Researcher: The target is a metal-binding protein from Lactobacillaceae: MKWSFENLQGYKDKPYEESAVLDLKQDLKERYPDEILDATPLNVSISSIANDGDVIIDADIKGSITVPSSRSLVPVEIPLDFHVNEVYVNTNAALNRYDEEVVALLIDESGMIDFDKAVVDNVIVQIPMQVLSPDEKNGKQMPSGNDWNVVSEDDFDHQKENAKKVDPRFASLKNFYSSNNDET

The starting minibinder is: PIEAEKLALMILLKFHRAIDSGAASEAYIDHAYSKLRKLVEKYPDDRYINKYFQELIDRIAAHLS

Backbone model:
């Protein structure tokens, strides 16, 4: 889903509406190679309206992703059904029109809005801090096994000790920033 | 605060995308910094918000060097 910012500025009274099915599995896996195991096609429905020269896009996103459990790394399917609000502006002054709860994006010299990238970012934010399988939620993990997955107390790392240094959910977030980790 | 943590993460992700695409102006960098700093000031004990703020600062420093 890609639009001209100038074209969308023309929708001042009647919103521009579009629906599409986006196959973003590869984009998600490139951004999150260790976190995204799979994704279904995503049903994306947008409503775009201009206000004071700014473009405001509301979107509903439906589908699912598959991520590893935070505890055992077994695949867990996470259903996606969420709402997105994105604001695009063409001047630096317009960035300051919005509260701290809204992050506006300044349009580059292309004048194009690439909404596929906005969908990828918003999907990634939807991943819970802790992901558990149905069996893990019901306490069907091995009893007493939480610490036994380390070899021994012979100075081998406990997963709990590693969690104190780096929260497993934080490690997933760090993979989110593969570019920040010198990834190209 | 879960919603504030998500907002802080979104600020950081949008900032990375802007830098990586070459679309980050100095004004956008200042804007992202100001928004995330306000969240840190509002939630000074939140480990995730503080972590995202530090990552933003590191990315700004790398970009400017």
């Amino acid at each position: 889903m890609k639009w001209s910012f100038e074209n969308l500025q023309g929708y001042k009274d009647k919103p521009y509406e579009e629906s599409a099915v986006l196959d973003l599995k590869q984009d998600l896996k490139e951004r999150y190679p260790d976190e995204i195991l799979d994704a279904t096609p995503l049903n994306v429905s947008i409503s775009s309206i201009a206000n004071d020269g700014d473009v405001i896009i509301d979107a509903d996103i439906k589908g699912s992703i598959t991520v590893p459990s935070s505890r055992s790394l077994v695949p867990v399917e996470i259903p996606l059904d969420f709402h997105v609000n994105e604001v695009y502006v063409n001047t630096n002054a317009a960035l300051n029109r919005y509260d701290e709860e809204v992050v506006a994006l300044l349009i580059d010299e292309s004048g194009m809005i690439d909404f596929d990238k906005a969908v990828v970012d918003n999907v990634i934010v939807q991943i819970p801090m802790q992901v558990l399988s149905p069996d893990e939620k019901n306490g069907k993990q091995m009893p007493s096994g939480n610490d036994w997955n380390v070899v021994s107390e012979d100075d081998f790392d406990h997963q709990k000790e590693n969690a104190k240094k780096v929260d497993p959910r934080f490690a997933s977030l760090k993979n989110f920033y593969s570019s920040n980790n010198d990834e190209t | 605060p879960i919603e504030a943590e998500k907002l802080a993460l979104m600020i950081l992700l949008k900032f990375h995308r802007a830098i990586d695409s070459g679309a980050a102006s100095e004004a956008y960098i200042d804007h992202a910094y100001s928004k995330l700093r306000k969240l840190v000031e509002k939630y000074p004990d939140d480990r995730y918000i503080n972590k995202y703020f530090q990552e933003l600062i590191d990315r700004i420093a790398a970009h400017l060097s």

Modeller: All structures and binding effects here are computed, not measured.

Researcher: What do M10H in binder helix 1 and K51M in helix 3 do?

Modeller: Met10 rests against target Asp121, Asn122 and Val125, while Lys51 has no steady partner. The pair is predicted to weaken binding greatly, so the start remains our reference, the best design so far. No reliable pose emerges. Histidine may fit poorly where flexible methionine lay, though either substitution could be responsible.

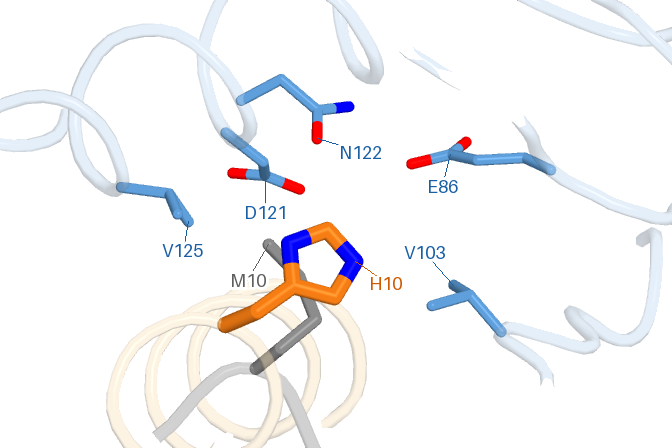
M10H is shown near target Asp121, Asn122 and Val125, with the old side chain gray, the new one orange and target residues blue. Only one of the repeated predictions is pictured each time, with dashes for its possible hydrogen bonds; a bond that most other predictions lack is treated as absent in the text.

Researcher: And K6I in helix 1 with R47Q in helix 3?

Modeller: Lys6 touches target Val125; Arg47 makes no lasting contact. This variant scores far below the reference and cannot be placed confidently. Branched isoleucine may lack lysine's reach, but its effect isn't isolated.

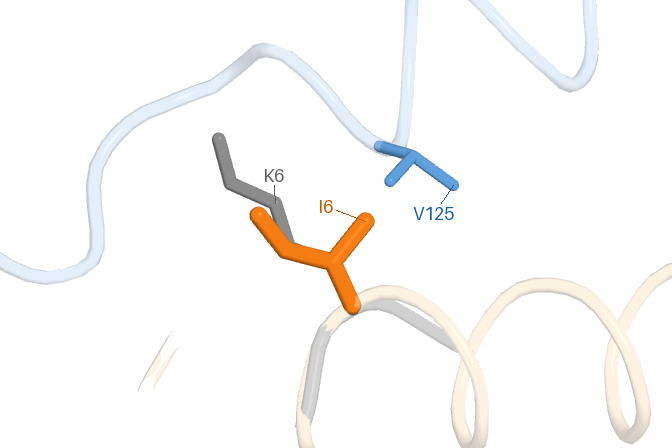
K6I is overlaid on the earlier pose beside target Val125.

Researcher: What about L13W alone, in helix 1?

Modeller: Leu13 lies against target Asp121. The predicted loss is large. With no dependable pose, I can only infer that tryptophan is too bulky here.

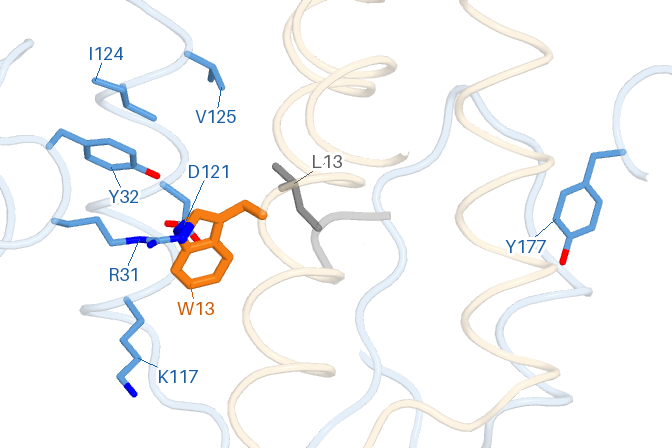
L13W is shown among target residues including Asp121, Ile124 and Val125.

Researcher: How does H16Q, further along that helix, fare?

Modeller: His16 only grazes target Tyr177. Glutamine is predicted to strengthen binding, and this becomes the reference. Gln16 brushes target Arg31. Binder Ser21 now meets target Asp108, and binder Tyr28 hydrogen-bonds to target Ala104's backbone, although binder Arg17 loses its bond to target Lys117's backbone. The benefit may therefore be indirect.

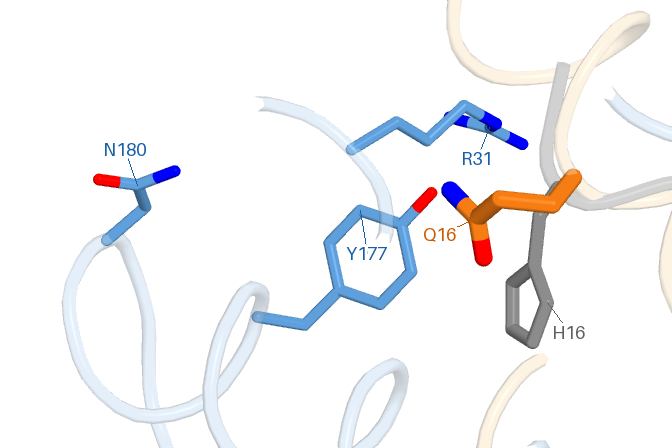
H16Q appears with target Arg31, Tyr177 and Asn180.

Researcher: What happens with K51W and R59I in helix 3?

Modeller: Neither original residue steadily touches the target. Together they bring a large predicted loss. Trp51 reaches target Lys165, Val166, Asp167 and Phe170, but the binder shifts and its Ser21, Ser25 and Lys38 lose contacts. The new patch may compete with the existing fit.

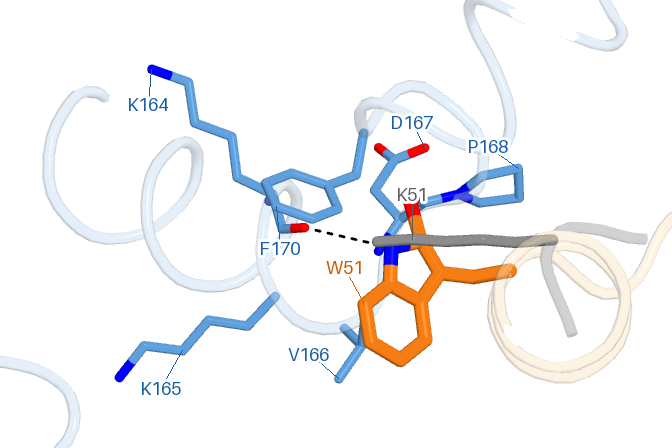
K51W is shown with target Lys164 through Pro168 and Phe170.

Researcher: And the charge reversal E5K in helix 1?

Modeller: Glu5 just brushes target Met129. The variant falls far below the reference. Lys5 keeps that faint contact, while the pose moves and binder Lys38 leaves target Glu100. The local contacts don't explain so large an effect.

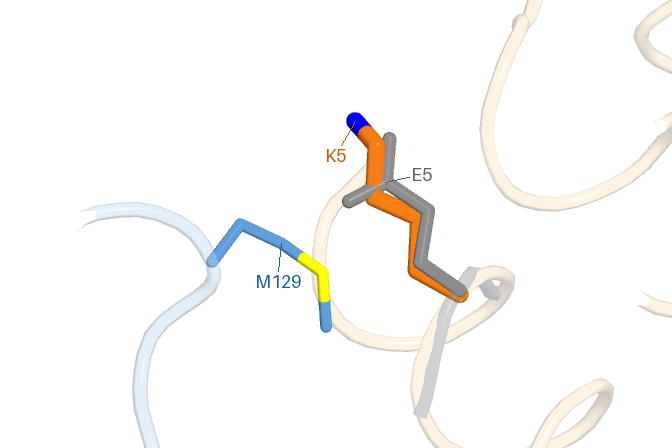
E5K is overlaid on the new pose near target Met129.

Researcher: What of D46N in a loop and Y48D in helix 3?

Modeller: Asp46 has no regular partner, and Tyr48 leans on target Met129. Binding is predicted to weaken. Asp48 still reaches that methionine in a shifted pose, but a carboxylate probably suits its nonpolar surface poorly. D46N may also contribute.

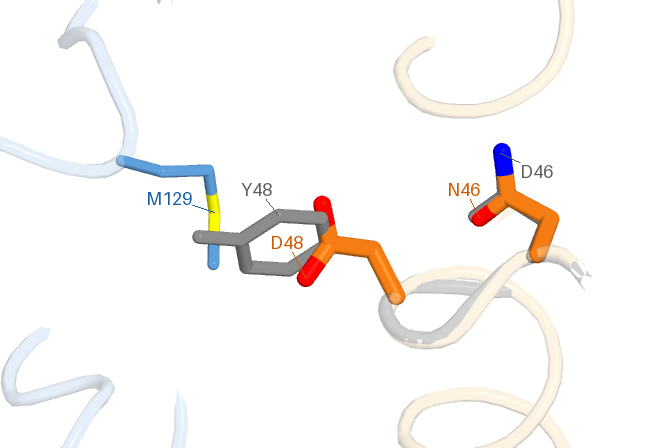
Y48D and D46N are overlaid on the new pose with target Met129.

Researcher: Suppose we combine A23W, in the first loop, with K51V?

Modeller: Ala23 touches target Asp108, whereas Lys51 lacks a stable contact. The result is a large predicted loss. Trp23 adds target Leu105 and Leu106, and Val51 finds target Lys164 and Phe170. However, the binder moves, losing hydrogen bonds to target Asn92 and Ala104, which the added packing apparently cannot offset.

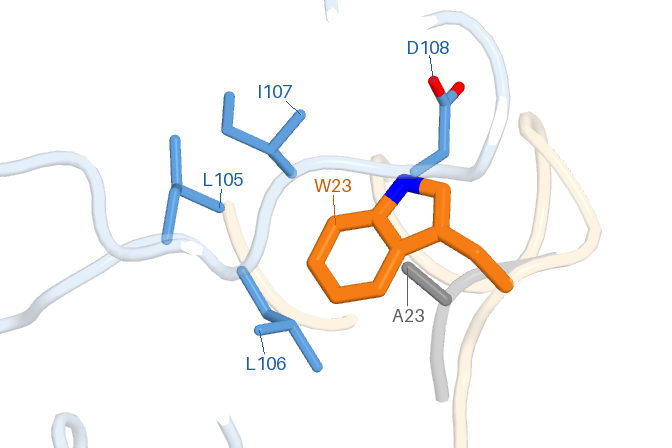
A23W is shown beside target Leu105 through Asp108.

Researcher: How about R17A in helix 1 and K38E in helix 2?

Modeller: Arg17 forms salt bridges with target Glu86 and Asp121, and Lys38 sits against target Glu100. This is predicted to weaken binding sharply, leaving no trustworthy pose. Removing one positive charge and reversing another plausibly spoils the match to this acidic surface.

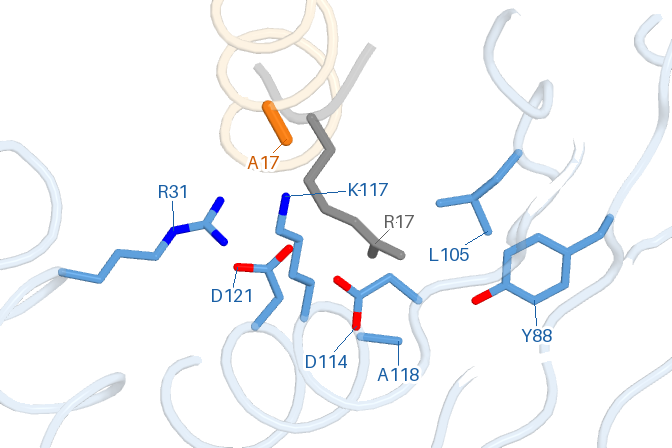
R17A appears among target residues including Lys117, Ala118 and Asp121.

Researcher: And K38H by itself?

Modeller: Lys38's partner is target Glu100. The variant scores about level with the reference and isn't kept. Histidine holds the same contact despite a shift, suggesting that lysine is dispensable here.

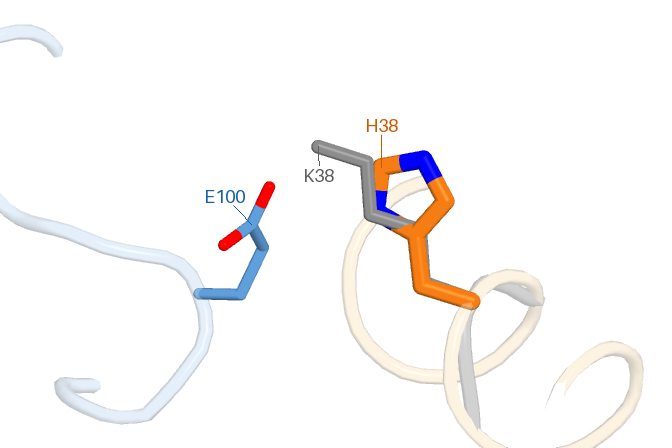
K38H is overlaid on the new pose beside target Glu100.

Researcher: What do L9F in helix 1 and R47W do?

Modeller: Leu9 contacts target Val125; Arg47 has no steady partner. Predicted binding is essentially unchanged, so the reference stays. Phe9 adds target Ile124, Trp47 meets target Lys160, and binder Gln54 reaches target Phe170. Extra contacts need not improve a design.

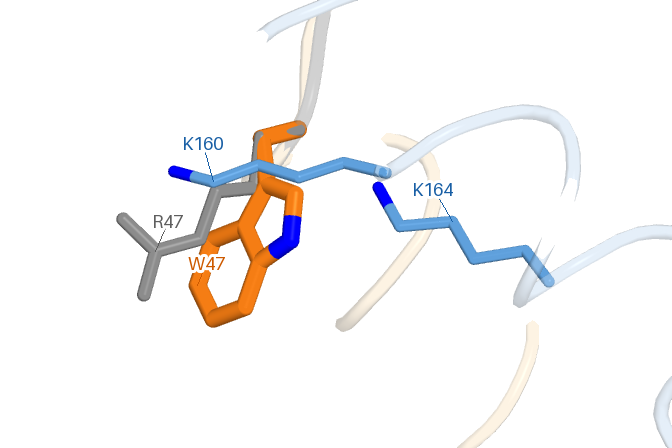
R47W is overlaid on the new pose near target Lys160 and Lys164.

Researcher: What about K38Y with Y48I?

Modeller: The old residues touch target Glu100 and Met129, respectively. This variant scores above the reference and replaces it. Both contacts persist, and Tyr38 hydrogen-bonds to target Glu101. Binder Lys42 gains a salt bridge to that glutamate, and binder His31 bonds to target Ala104's backbone. These polar links and isoleucine's nonpolar fit may both help; their shares can't be separated.

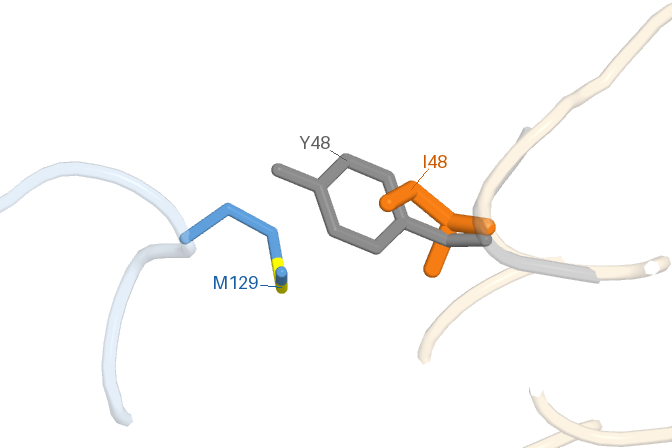
Y48I is overlaid on the new pose beside target Met129.

Researcher: Next, K6Y with Y28N in helix 2?

Modeller: Lys6 meets target Val125. Tyr28 lies against target Leu95 and Leu106 and bonds to the target backbone at Ala104. A large loss is predicted, with no convincing pose. Asparagine is probably too short to replace tyrosine, though the new ring at binder position 6 could also interfere.

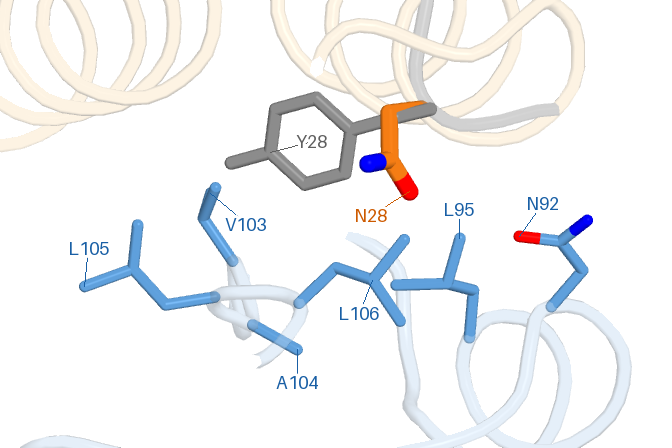
Y28N is overlaid on the earlier pose near target Leu95, Ala104 and Leu106.

Researcher: And L7Y in helix 1 with Y38Q?

Modeller: Both old residues contact target Glu101, and Tyr38 also rests on target Glu100. The pair scores far below the reference. Tyr7 keeps its partner, but Gln38 merely skims target Asp99, and binder Lys42 loses its salt bridge as the pose shifts. A poorer fit along this acidic loop is a likely cause.

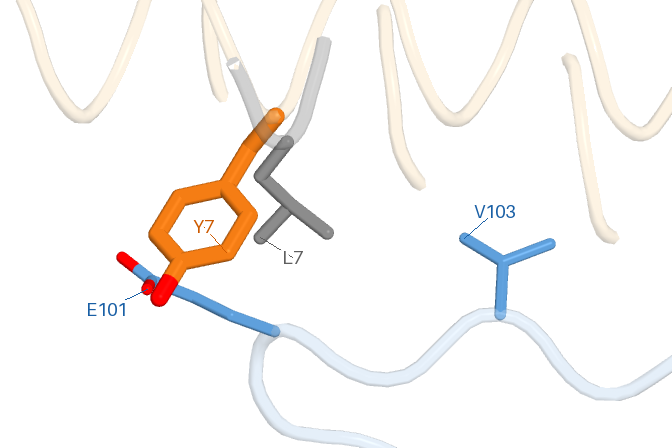
L7Y is shown with target Glu101 and Val103.

Researcher: How do S25T in the first loop and H31Y in helix 2 fare?

Modeller: Ser25 hydrogen-bonds to target Asn92; His31 touches target Leu95 and bonds to target Ala104's backbone. There is a predicted gain, and both substitutions enter the reference. In the shifted pose, Thr25 makes only glancing contacts. Tyr31 keeps histidine's interactions, adds packing against target Ala104 and bonds to target Val102's backbone. That may explain the gain, although H31Y isn't isolated.

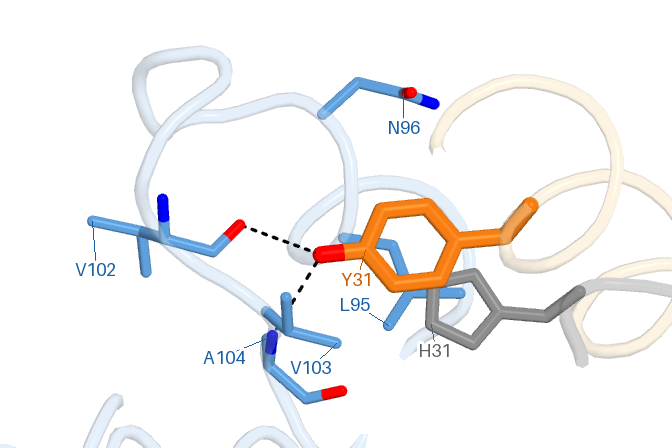
H31Y appears with target Leu95, Asn96 and Val102 through Ala104.

Researcher: What about K14L in helix 1 with T25N?

Modeller: Lys14 engages the target through a salt bridge to Glu86, a backbone bond to Val103 and packing against Val103 and Leu105. Thr25 grazes target Asn92 and Leu106. The variant is predicted to weaken binding. Asn25 bonds to target Asn92, but the binder shifts and Leu14 retains only packing with target Val103. The lost lysine interactions probably outweigh the regained bond.

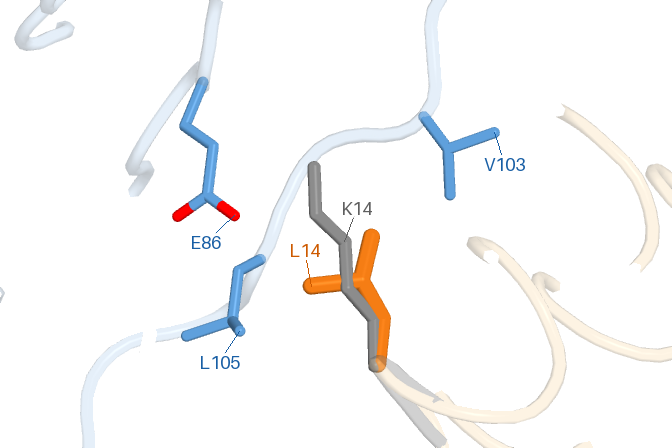
K14L is overlaid on the new pose with target Glu86, Val103 and Leu105.

Researcher: And R17G with F53L in helix 3?

Modeller: Arg17 lies along target Lys117 and pairs with target Asp121; Phe53 scarcely reaches target Asn181. The predicted loss is large. The pose changes, and neither replacement holds a contact. Losing the salt bridge is a plausible cause, and glycine may also loosen the helix.

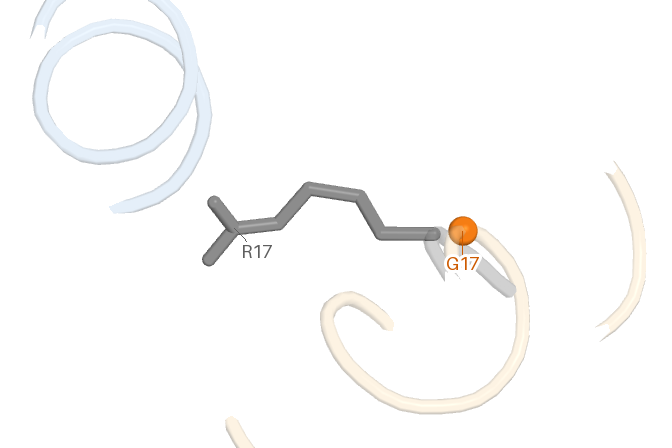
R17G is overlaid on the new pose, with no target residue close enough to draw.

Researcher: What do K14W and Y28F do together?

Modeller: Lys14 pairs with target Glu86, and both old residues bond to the target backbone, at Val103 and Ala104. This scores far below the reference. In a shifted pose, Trp14 touches target Val103 and Leu105 without the polar links, and Phe28 has no steady contact. Nonpolar bulk seems a poor substitute for those bonds.

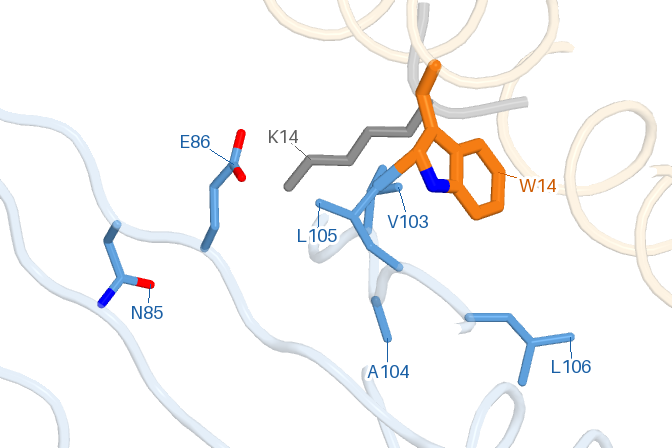
K14W is shown near target Glu86 and Val103 through Leu106.

Researcher: Which design is best overall?

Modeller: The one carrying H16Q, S25T, H31Y, K38Y and Y48I, which scores far above the start and has a confidently predicted interface: PIEAEKLALMILLKFQRAIDSGAATEAYIDYAYSKLRYLVEKYPDDRIINKYFQELIDRIAAHLS

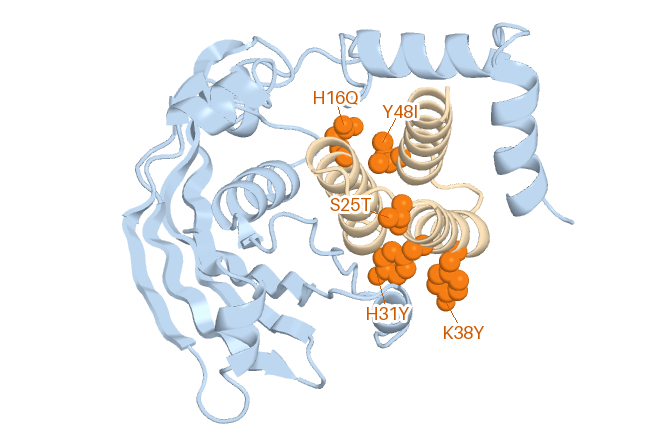
The final complex shows the target in pale blue, the binder in pale orange and side chains differing from the start as orange spheres.

Researcher: So what does this target want from a binder?

Modeller: On binder helix 1, the predictions favor long, positive Lys14 and Arg17, facing target Glu86 and Asp121. Beside them, they favor the flexible or moderately sized binder Lys6, Met10 and Leu13 against the target helix spanning Asp121 to Val125.

On helix 2, they favor tyrosines at 28 and 31, which combine ring packing with hydrogen bonds to the target backbone around Ala104. Binder Lys35 bonds to the same loop, and binder Tyr38 rests on target Glu100. Elsewhere on the binder, they favor glutamine at 16 and a hydrophobic side chain at 48, against target Met129.

They disfavor tryptophan at binder position 13, lysine at 5, removal of the salt bridges, and bulky additions that displace existing contacts. Preferences drawn from paired substitutions remain tentative.